# Mutating a minibinder against KaiB 1

This site on KaiB 1, from Bacteroidota, poses a mixed chemical problem. Its loops and strands expose hydrophobic side chains among backbone polar groups, with acidic and basic residues around them. A binder has to cover the greasy surface while accommodating those polar neighbours.

Target sequence: MTNEEPGEVEKNGQEEVEFVLRLYVIGASSNSVRAITNLKDICETYIKGRYSLDIIDVYQQKEIAEAQQLIALPLLIKTFPLPERRLIGDMSDKDRVLRGLGIIV

Starting binder, 69 residues: QSLLERPERNYEEIVAFVEANPSEEGIAAFGNAIIGADFGEPLNFSAEEVRDFLEDQEKLLDILRELEQ

Modelled complex:
């Protein structure tokens, strides 16, 4: 009788990134701090290990406001999976964020 | 042309509304409608969140104006 090892491959040569996210904020404003905290919580709760998140402070990279056509902040942009989605605010409405990201709960 | 046109108008409209109608419910409703229109859905900001948004918007508008020069 041969037992298989549990199939816990370390997976990981490559993590499977299903969501590519950027969060644009402006300094340490109240909305910026809340957006960061809330979005990290959502991602770790619902898509842990399946996302890439980059947080960009527009004060540190002012030219990106024009390059990415940033007309309101804080702004979450999901570039993958398509279609691109843009969500404004501090991400406190978790249901709205989940719908915007296409996360099926 | 301009990346500034709509966010400046939105900012000025919300500020003018706040100056004319001080109720917290009014501020929230108007701010949510104006800001949400750019993103295709209504938002659920409180009046305090609308005011926080305006502070961020003022800073963003300053950056966009600088870039247009």
């Amino acid at each position: 009788m041969t037992n298989e090892e549990p199939g816990e491959v370390e997976k990981n040569g490559q993590e499977e990134v299903e969501f590519v996210l950027r969060l644009y904020v402006i300094g340490a404003s109240s909305n910026s701090v809340r957006a960061i905290t809330n979005l990290k919580d959502i991602c770790e709760t619902y898509i842990k290990g399946r996302y890439s998140l980059d947080i960009i402070d527009v004060y540190q990279q002012k030219e990106i406001a024009e390059a990415q056509q940033l007309i309101a902040l804080p702004l979450l942009i999901k570039t993958f999976p398509l279609p691109e989605r843009r969500l404004i605010g501090d991400m406190s409405d978790k249901d709205r964020v989940l719908r915007g990201l296409g996360i099926i709960v | 042309q301009s990346l500034l046109e709509r966010p400046e108008r939105n900012y000025e409209e919300i500020v003018a509304f706040v100056e004319a109608n001080p109720s917290e419910e009014g501020i929230a409703a108007f701010g949510n409608a104006i800001i949400g229109a750019d993103f295709g859905e209504p938002l659920n900001f409180s009046a305090e969140e609308v005011r926080d948004f305006l502070e961020d918007q003022e800073k963003l508008l300053d950056i966009l104006r600088e870039l247009e020069q």

All structures and outcomes here are computed, and none has been measured.

The binder's helix 3 runs across target I26, Y59 and the I71–L73 loop. Helix 2 and the following loop cover target I88, and helix 1 reaches target I71. Each variant is made from the running best, initially the starting design, and compared with it.

## 1. E49Q

For the E49Q variant, the interface with the target is predicted to bind better. Binder E49, on helix 3, puts a negative charge near target D90. Glutamine keeps the length, drops the charge and hydrogen-bonds to target D90 and S92, so the gain plausibly comes from turning a repulsion into an attraction. This variant becomes the running best.

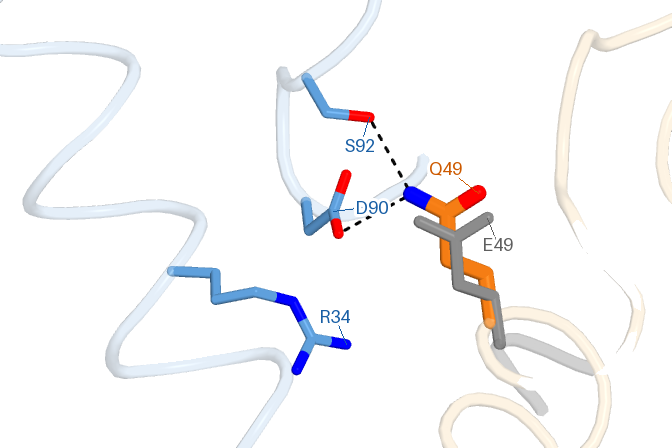
E49Q, with the old side chain in gray, the new one in orange, and target R34, D90 and S92 in blue. In every panel, a dashed line is a polar contact in that particular model; the text counts only contacts that most of the models share.

## 2. L3I, L43Y, Q57K, L64V

Entry — L3I, L43Y, Q57K and L64V: a large predicted regression from the running best. Binder K57 keeps glutamine's hydrogen bond to the target I71 backbone but loses the one to L73. Binder I3 shifts from target E66 and Q69 to I71, V64 only grazes target A65, and Y43 keeps leucine's partners. No single mutation can be blamed, and none is kept.

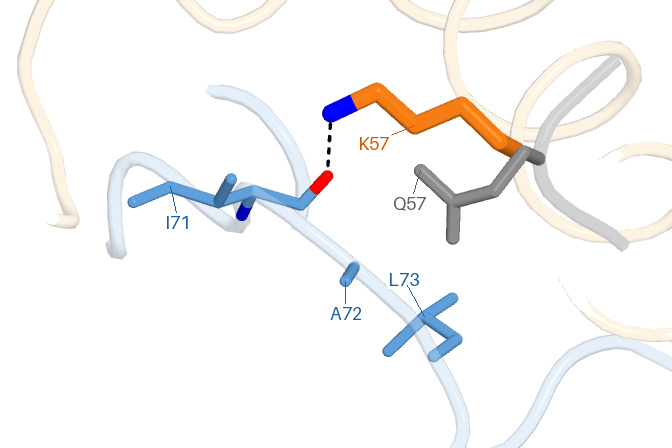
Q57K beside target I71, A72 and L73.

## 3. F53Q, E66D

In this binder, F53Q with E66D sharply reduces predicted binding. Binder F53 rests against target A72, whereas Q53 hydrogen-bonds to the target L73 backbone and touches I88. The shorter binder D66 loses the salt bridge to target K62. Losing the ring, the bridge or both may outweigh the new hydrogen bond. The pair is dropped.

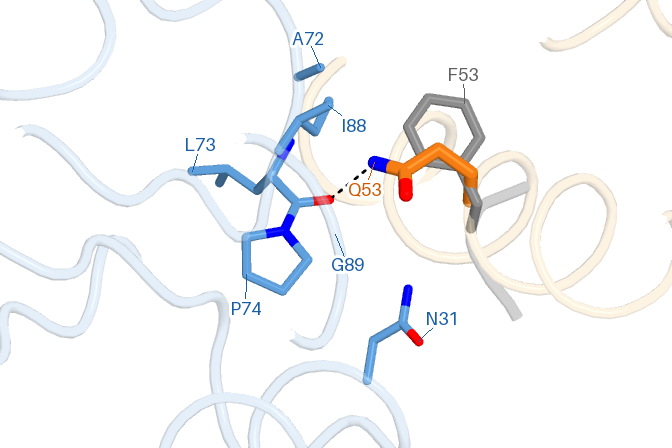
F53Q among target A72, L73 and I88.

## 4. D38N, E41Q

D38N with E41Q: a worse binder, by prediction. Binder N38 loses a faint contact with target I71. Binder Q41 trades a salt bridge with target R96 for glancing contacts with R86, L87 and R96. Removing negative charge near these arginines may be costly, but the mutations are not separated. The running best stands.

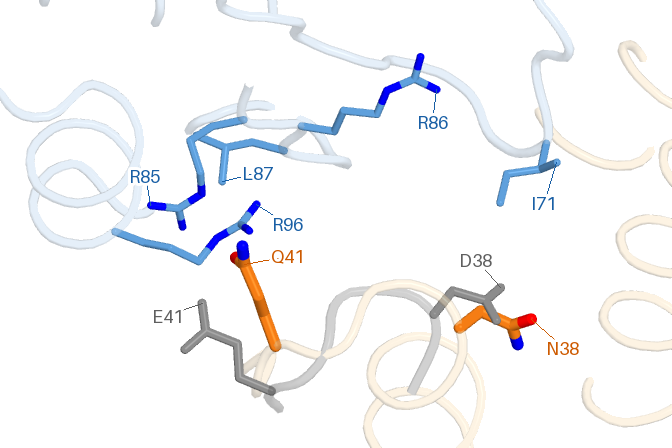
E41Q and D38N with target I71, R86, L87 and R96.

## 5. L43A

For the L43A variant, the modelled interface binds worse. Leucine in the binder's loop lies against target I88 and R96, while alanine loses I88 and scarcely reaches R96. The missing nonpolar surface probably explains the loss, despite a new salt bridge from binder E41 to target R99. Leucine stays.

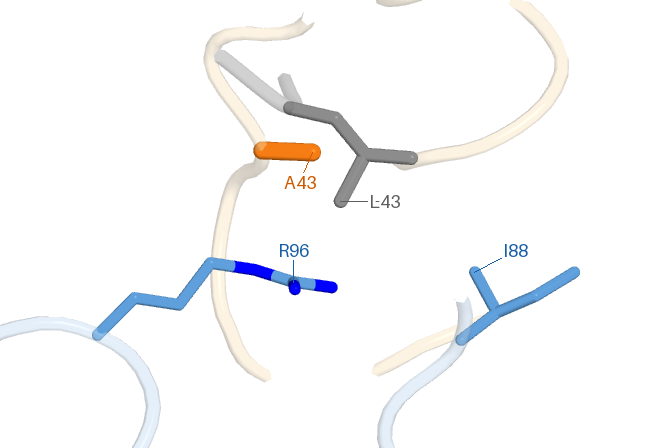
L43A next to target I88 and R96.

## 6. D56E, Q57M, L60I, L67R

Entry — D56E, Q57M, L60I and L67R: a steep computed regression. Binder M57 cannot make glutamine's side-chain hydrogen bonds to the target backbone, and I60 keeps target L73 but releases I71 and A72. Binder E56 retains target I26 and S29, while R67 adds a salt bridge to target E66. A poorer fit on the target loop is a possible cause. The set is discarded.

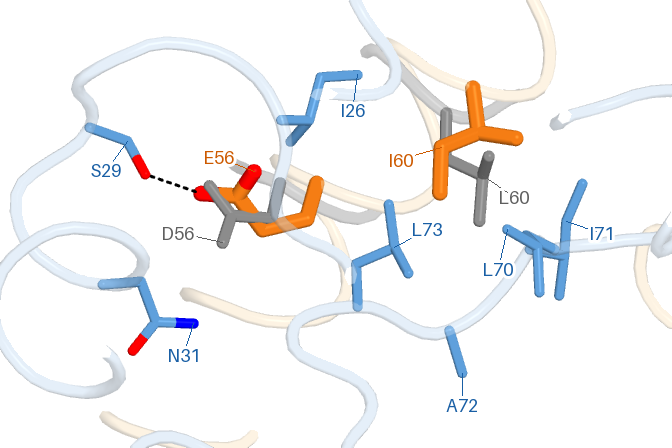
L60I and D56E with target I26, S29, I71, A72 and L73.

## 7. E41A, F53Q, K59I, L64K

In this binder, E41A, F53Q, K59I and L64K together greatly reduce expected binding. Binder A41 loses the salt bridge to target R96, while I59 keeps lysine's partners. Binder Q53 and K64 exchange packing against target A72 and A65 for hydrogen bonds to the backbone of L73 and L70. Polar bonds may be poor substitutes for nonpolar cover here. Nothing carries forward.

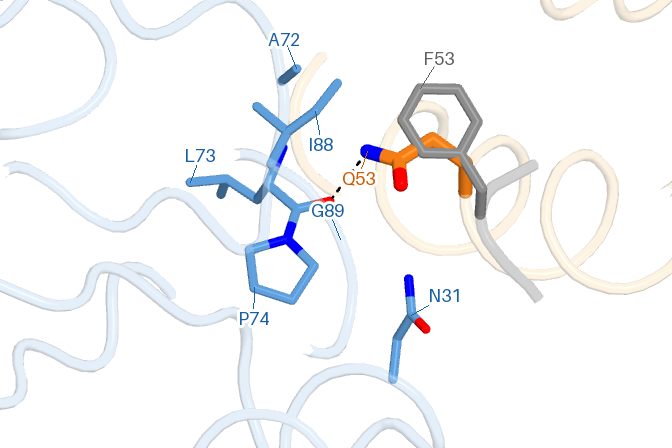
F53Q with target A72, L73 and P74.

## 8. I63Y

I63Y: a much worse predicted binder. Binder I63 sits against target Y59 and K62. Tyrosine keeps Y59, leaves K62 and reaches target V58, hydrogen-bonding to its backbone. Distant contacts also disappear, including binder L43 with target I88 and binder Q49 with target D90, which suggests that the bulky ring shifts the binder's seating. The mutation is dropped.

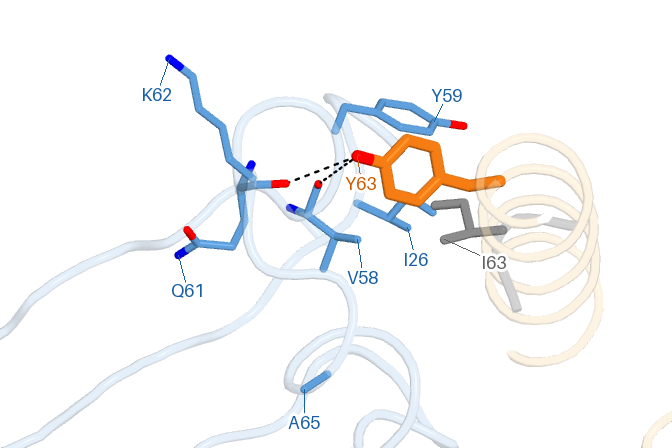
I63Y near target V58, Y59 and K62.

## 9. L43W, K59I

For the variant with L43W and K59I, the interface is predicted to bind far worse. Binder W43 keeps target I88 and R96 and adds L87, and binder I59 still meets target I26 and Y59. Binder L3 loses target Q69, but the contacts do not explain so large a drop. The running best is unchanged.

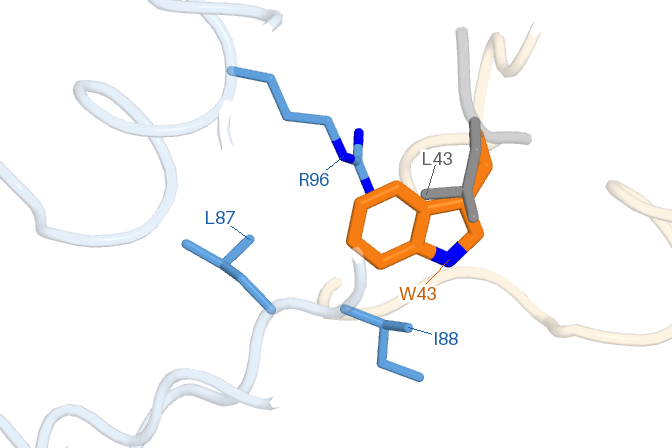
L43W beside target L87, I88 and R96.

## 10. N10M, E41Q

Entry — N10M and E41Q: a predicted improvement on the running best. Binder N10 has no stable target contact, whereas M10 brushes target I71 and A72. Binder Q41 replaces its salt bridge with hydrogen bonds to target R96 and the R86 backbone. Binder R6 and F39 also gain target I71, and binder I35 gains target I88.

E41Q also appears in variant 4, with the opposite outcome, so either its effect depends on context or its companions decide the result. Both mutations carry forward.

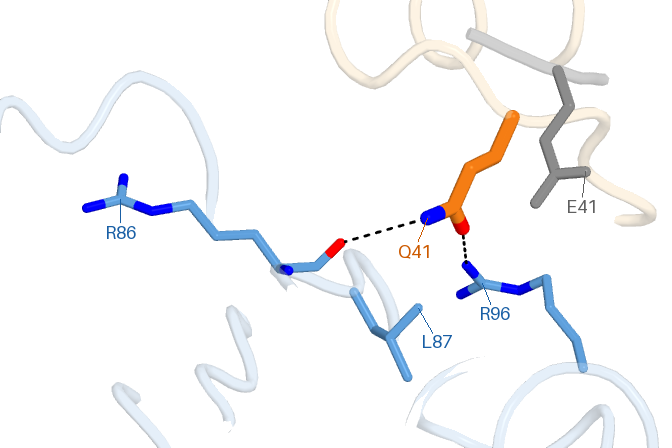
E41Q with target R86, L87 and R96.

## 11. F45L, F53V

In this binder, F45L with F53V severely reduces modelled binding. In the running best, binder F45 lies on target G89 and binder F53 on target A72. The variant cannot be placed reliably, so its contacts are unknown. Large rings may be needed to fill the space over such small target residues. Both phenylalanines stay.

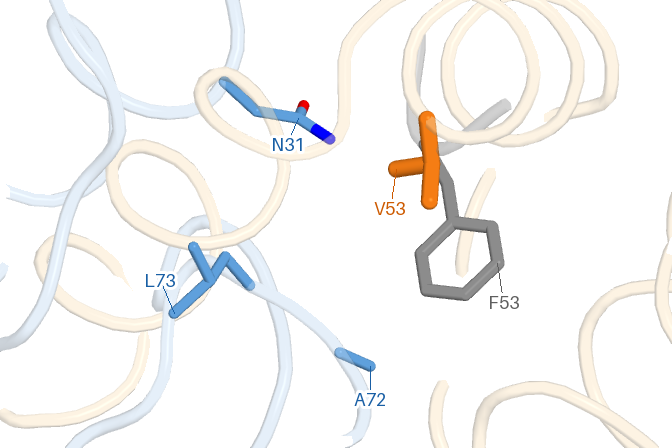
F53V, laid onto the earlier design's pose, with target N31, A72 and L73.

## 12. P7V, K59L, D62E, I63V

P7V, K59L, D62E and I63V: a better binder, as computed. Binder D62 makes no lasting contact, but the longer E62 touches and hydrogen-bonds to target Y59. Binder L59 keeps target I26 and gives up Y59, V63 keeps target Y59 and K62 but leaves V58, and V7 covers target I71 as proline does. The new bond may help, though its share is not isolated. This variant becomes the running best.

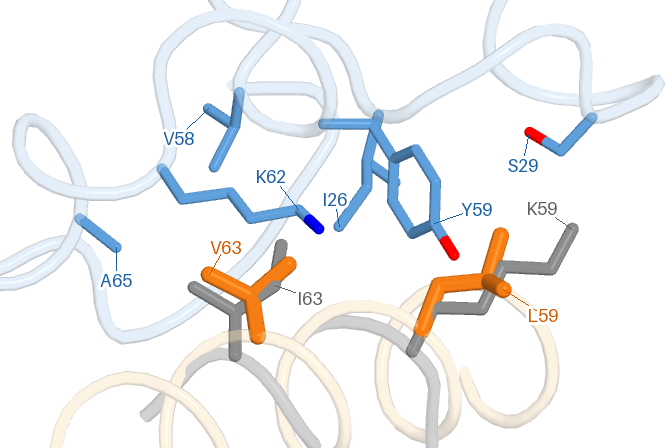
I63V and K59L with target I26, V58, Y59 and K62.

## 13. M10L

For the M10L variant, the interface is expected to bind about the same. Binder M10 only skims target I71, and leucine makes no persistent contact. That light touch appears to contribute little. Methionine is retained.

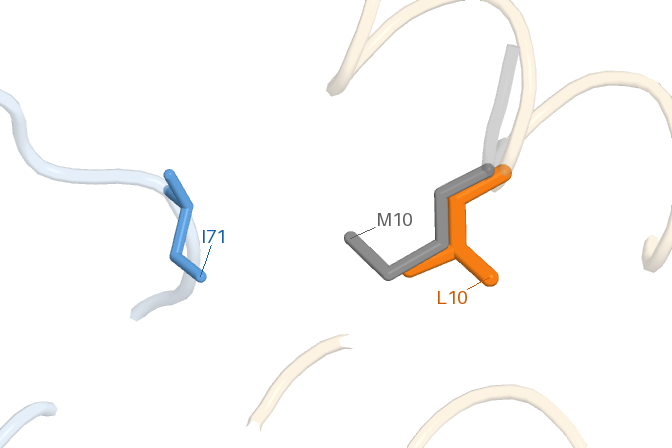
M10L near target I71.

## 14. Q57L

Entry — Q57L: essentially no predicted change from the running best. Binder Q57 hydrogen-bonds to the backbone of target I71 and L73, while leucine merely grazes I71. Perhaps those bonds only repay the cost of taking glutamine out of water. This cautions against blaming position 57 alone for variants 2 and 6. Glutamine stays.

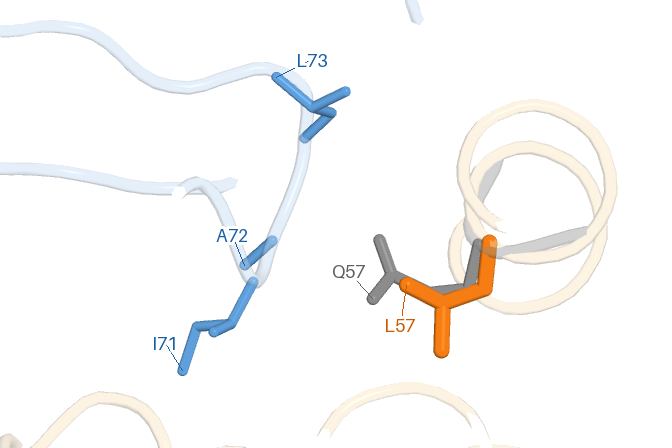
Q57L beside target I71, A72 and L73.

## 15. Q49T, E66Q

In this binder, Q49T with E66Q strongly reduces predicted binding. The shorter binder T49 loses the hydrogen bond to target S92 and only brushes N31. Binder Q66 still touches target K62, but without a salt bridge. Variant 3 also loses that bridge and falls sharply, which is suggestive, although neither isolates it. The pair is discarded.

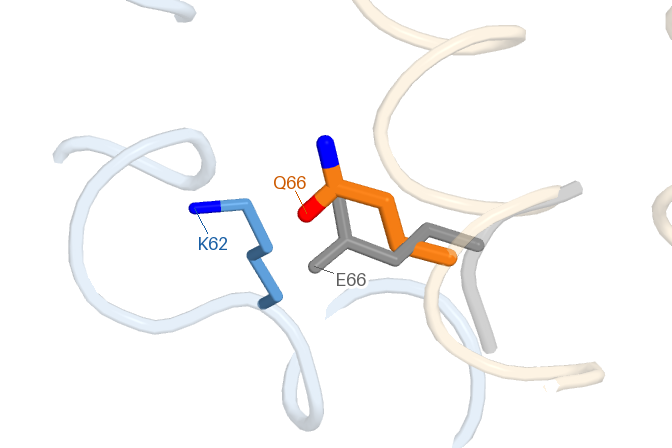
Binder E66Q next to target K62.

## 16. V7W, L60S

V7W with L60S: a far worse binder, by prediction. In the running best, binder V7 contacts target I71 and binder L60 contacts target L73. No dependable bound arrangement emerges for the variant. Tryptophan may crowd the target loop, serine may leave it uncovered, or both. Neither is kept.

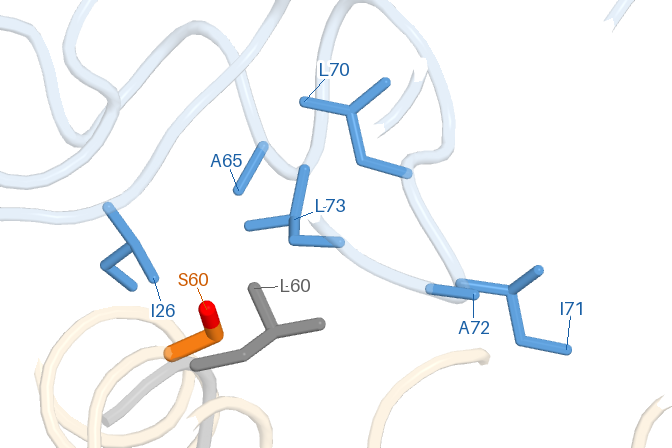
L60S, laid onto the earlier design's pose, with target I71, A72 and L73.

## The final design

Variant 12 is the overall best, carrying P7V, N10M, E41Q, E49Q, K59L, D62E and I63V. It is predicted to bind far better than the start, with a confidently modelled interface.

Final sequence: QSLLERVERMYEEIVAFVEANPSEEGIAAFGNAIIGADFGQPLNFSAEQVRDFLEDQELLLEVLRELEQ

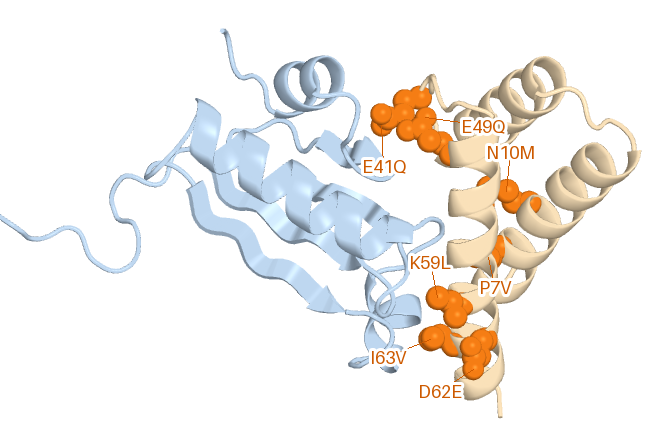
The final complex, with the target in pale blue, the binder in pale orange and side chains that differ from the start as orange spheres.

## What this target wants

The predictions favor a closely fitted nonpolar centre: binder F39, L43 and F45 around target I88, binder F53 and L60 on target A72 and L73, and binder L3 and V7 on target I71. Single mutations support leucine over alanine at binder position 43, and a branched aliphatic over tyrosine at 63. Support for aromatics at 45 and 53 and leucine at 60 comes only from combined mutations, and F39 is untested.

At the rim, they favor neutral glutamine at binder position 49, near target D90 and S92, and probably glutamate at 66, facing target K62. The best design also pairs binder E62 with target Y59, Q41 with the target R86 backbone, D52 with target R34, and D56 with target S29 and N31, though their separate contributions are unknown. Binder positions 10 and 57 tolerate leucine.

The predictions argue against an acid beside target D90 and a bulky ring at binder position 63. Less certainly, they disfavor large aromatics at 43 and small or polar replacements at 53 and 60. An added hydrogen bond or salt bridge does not by itself assure better predicted binding.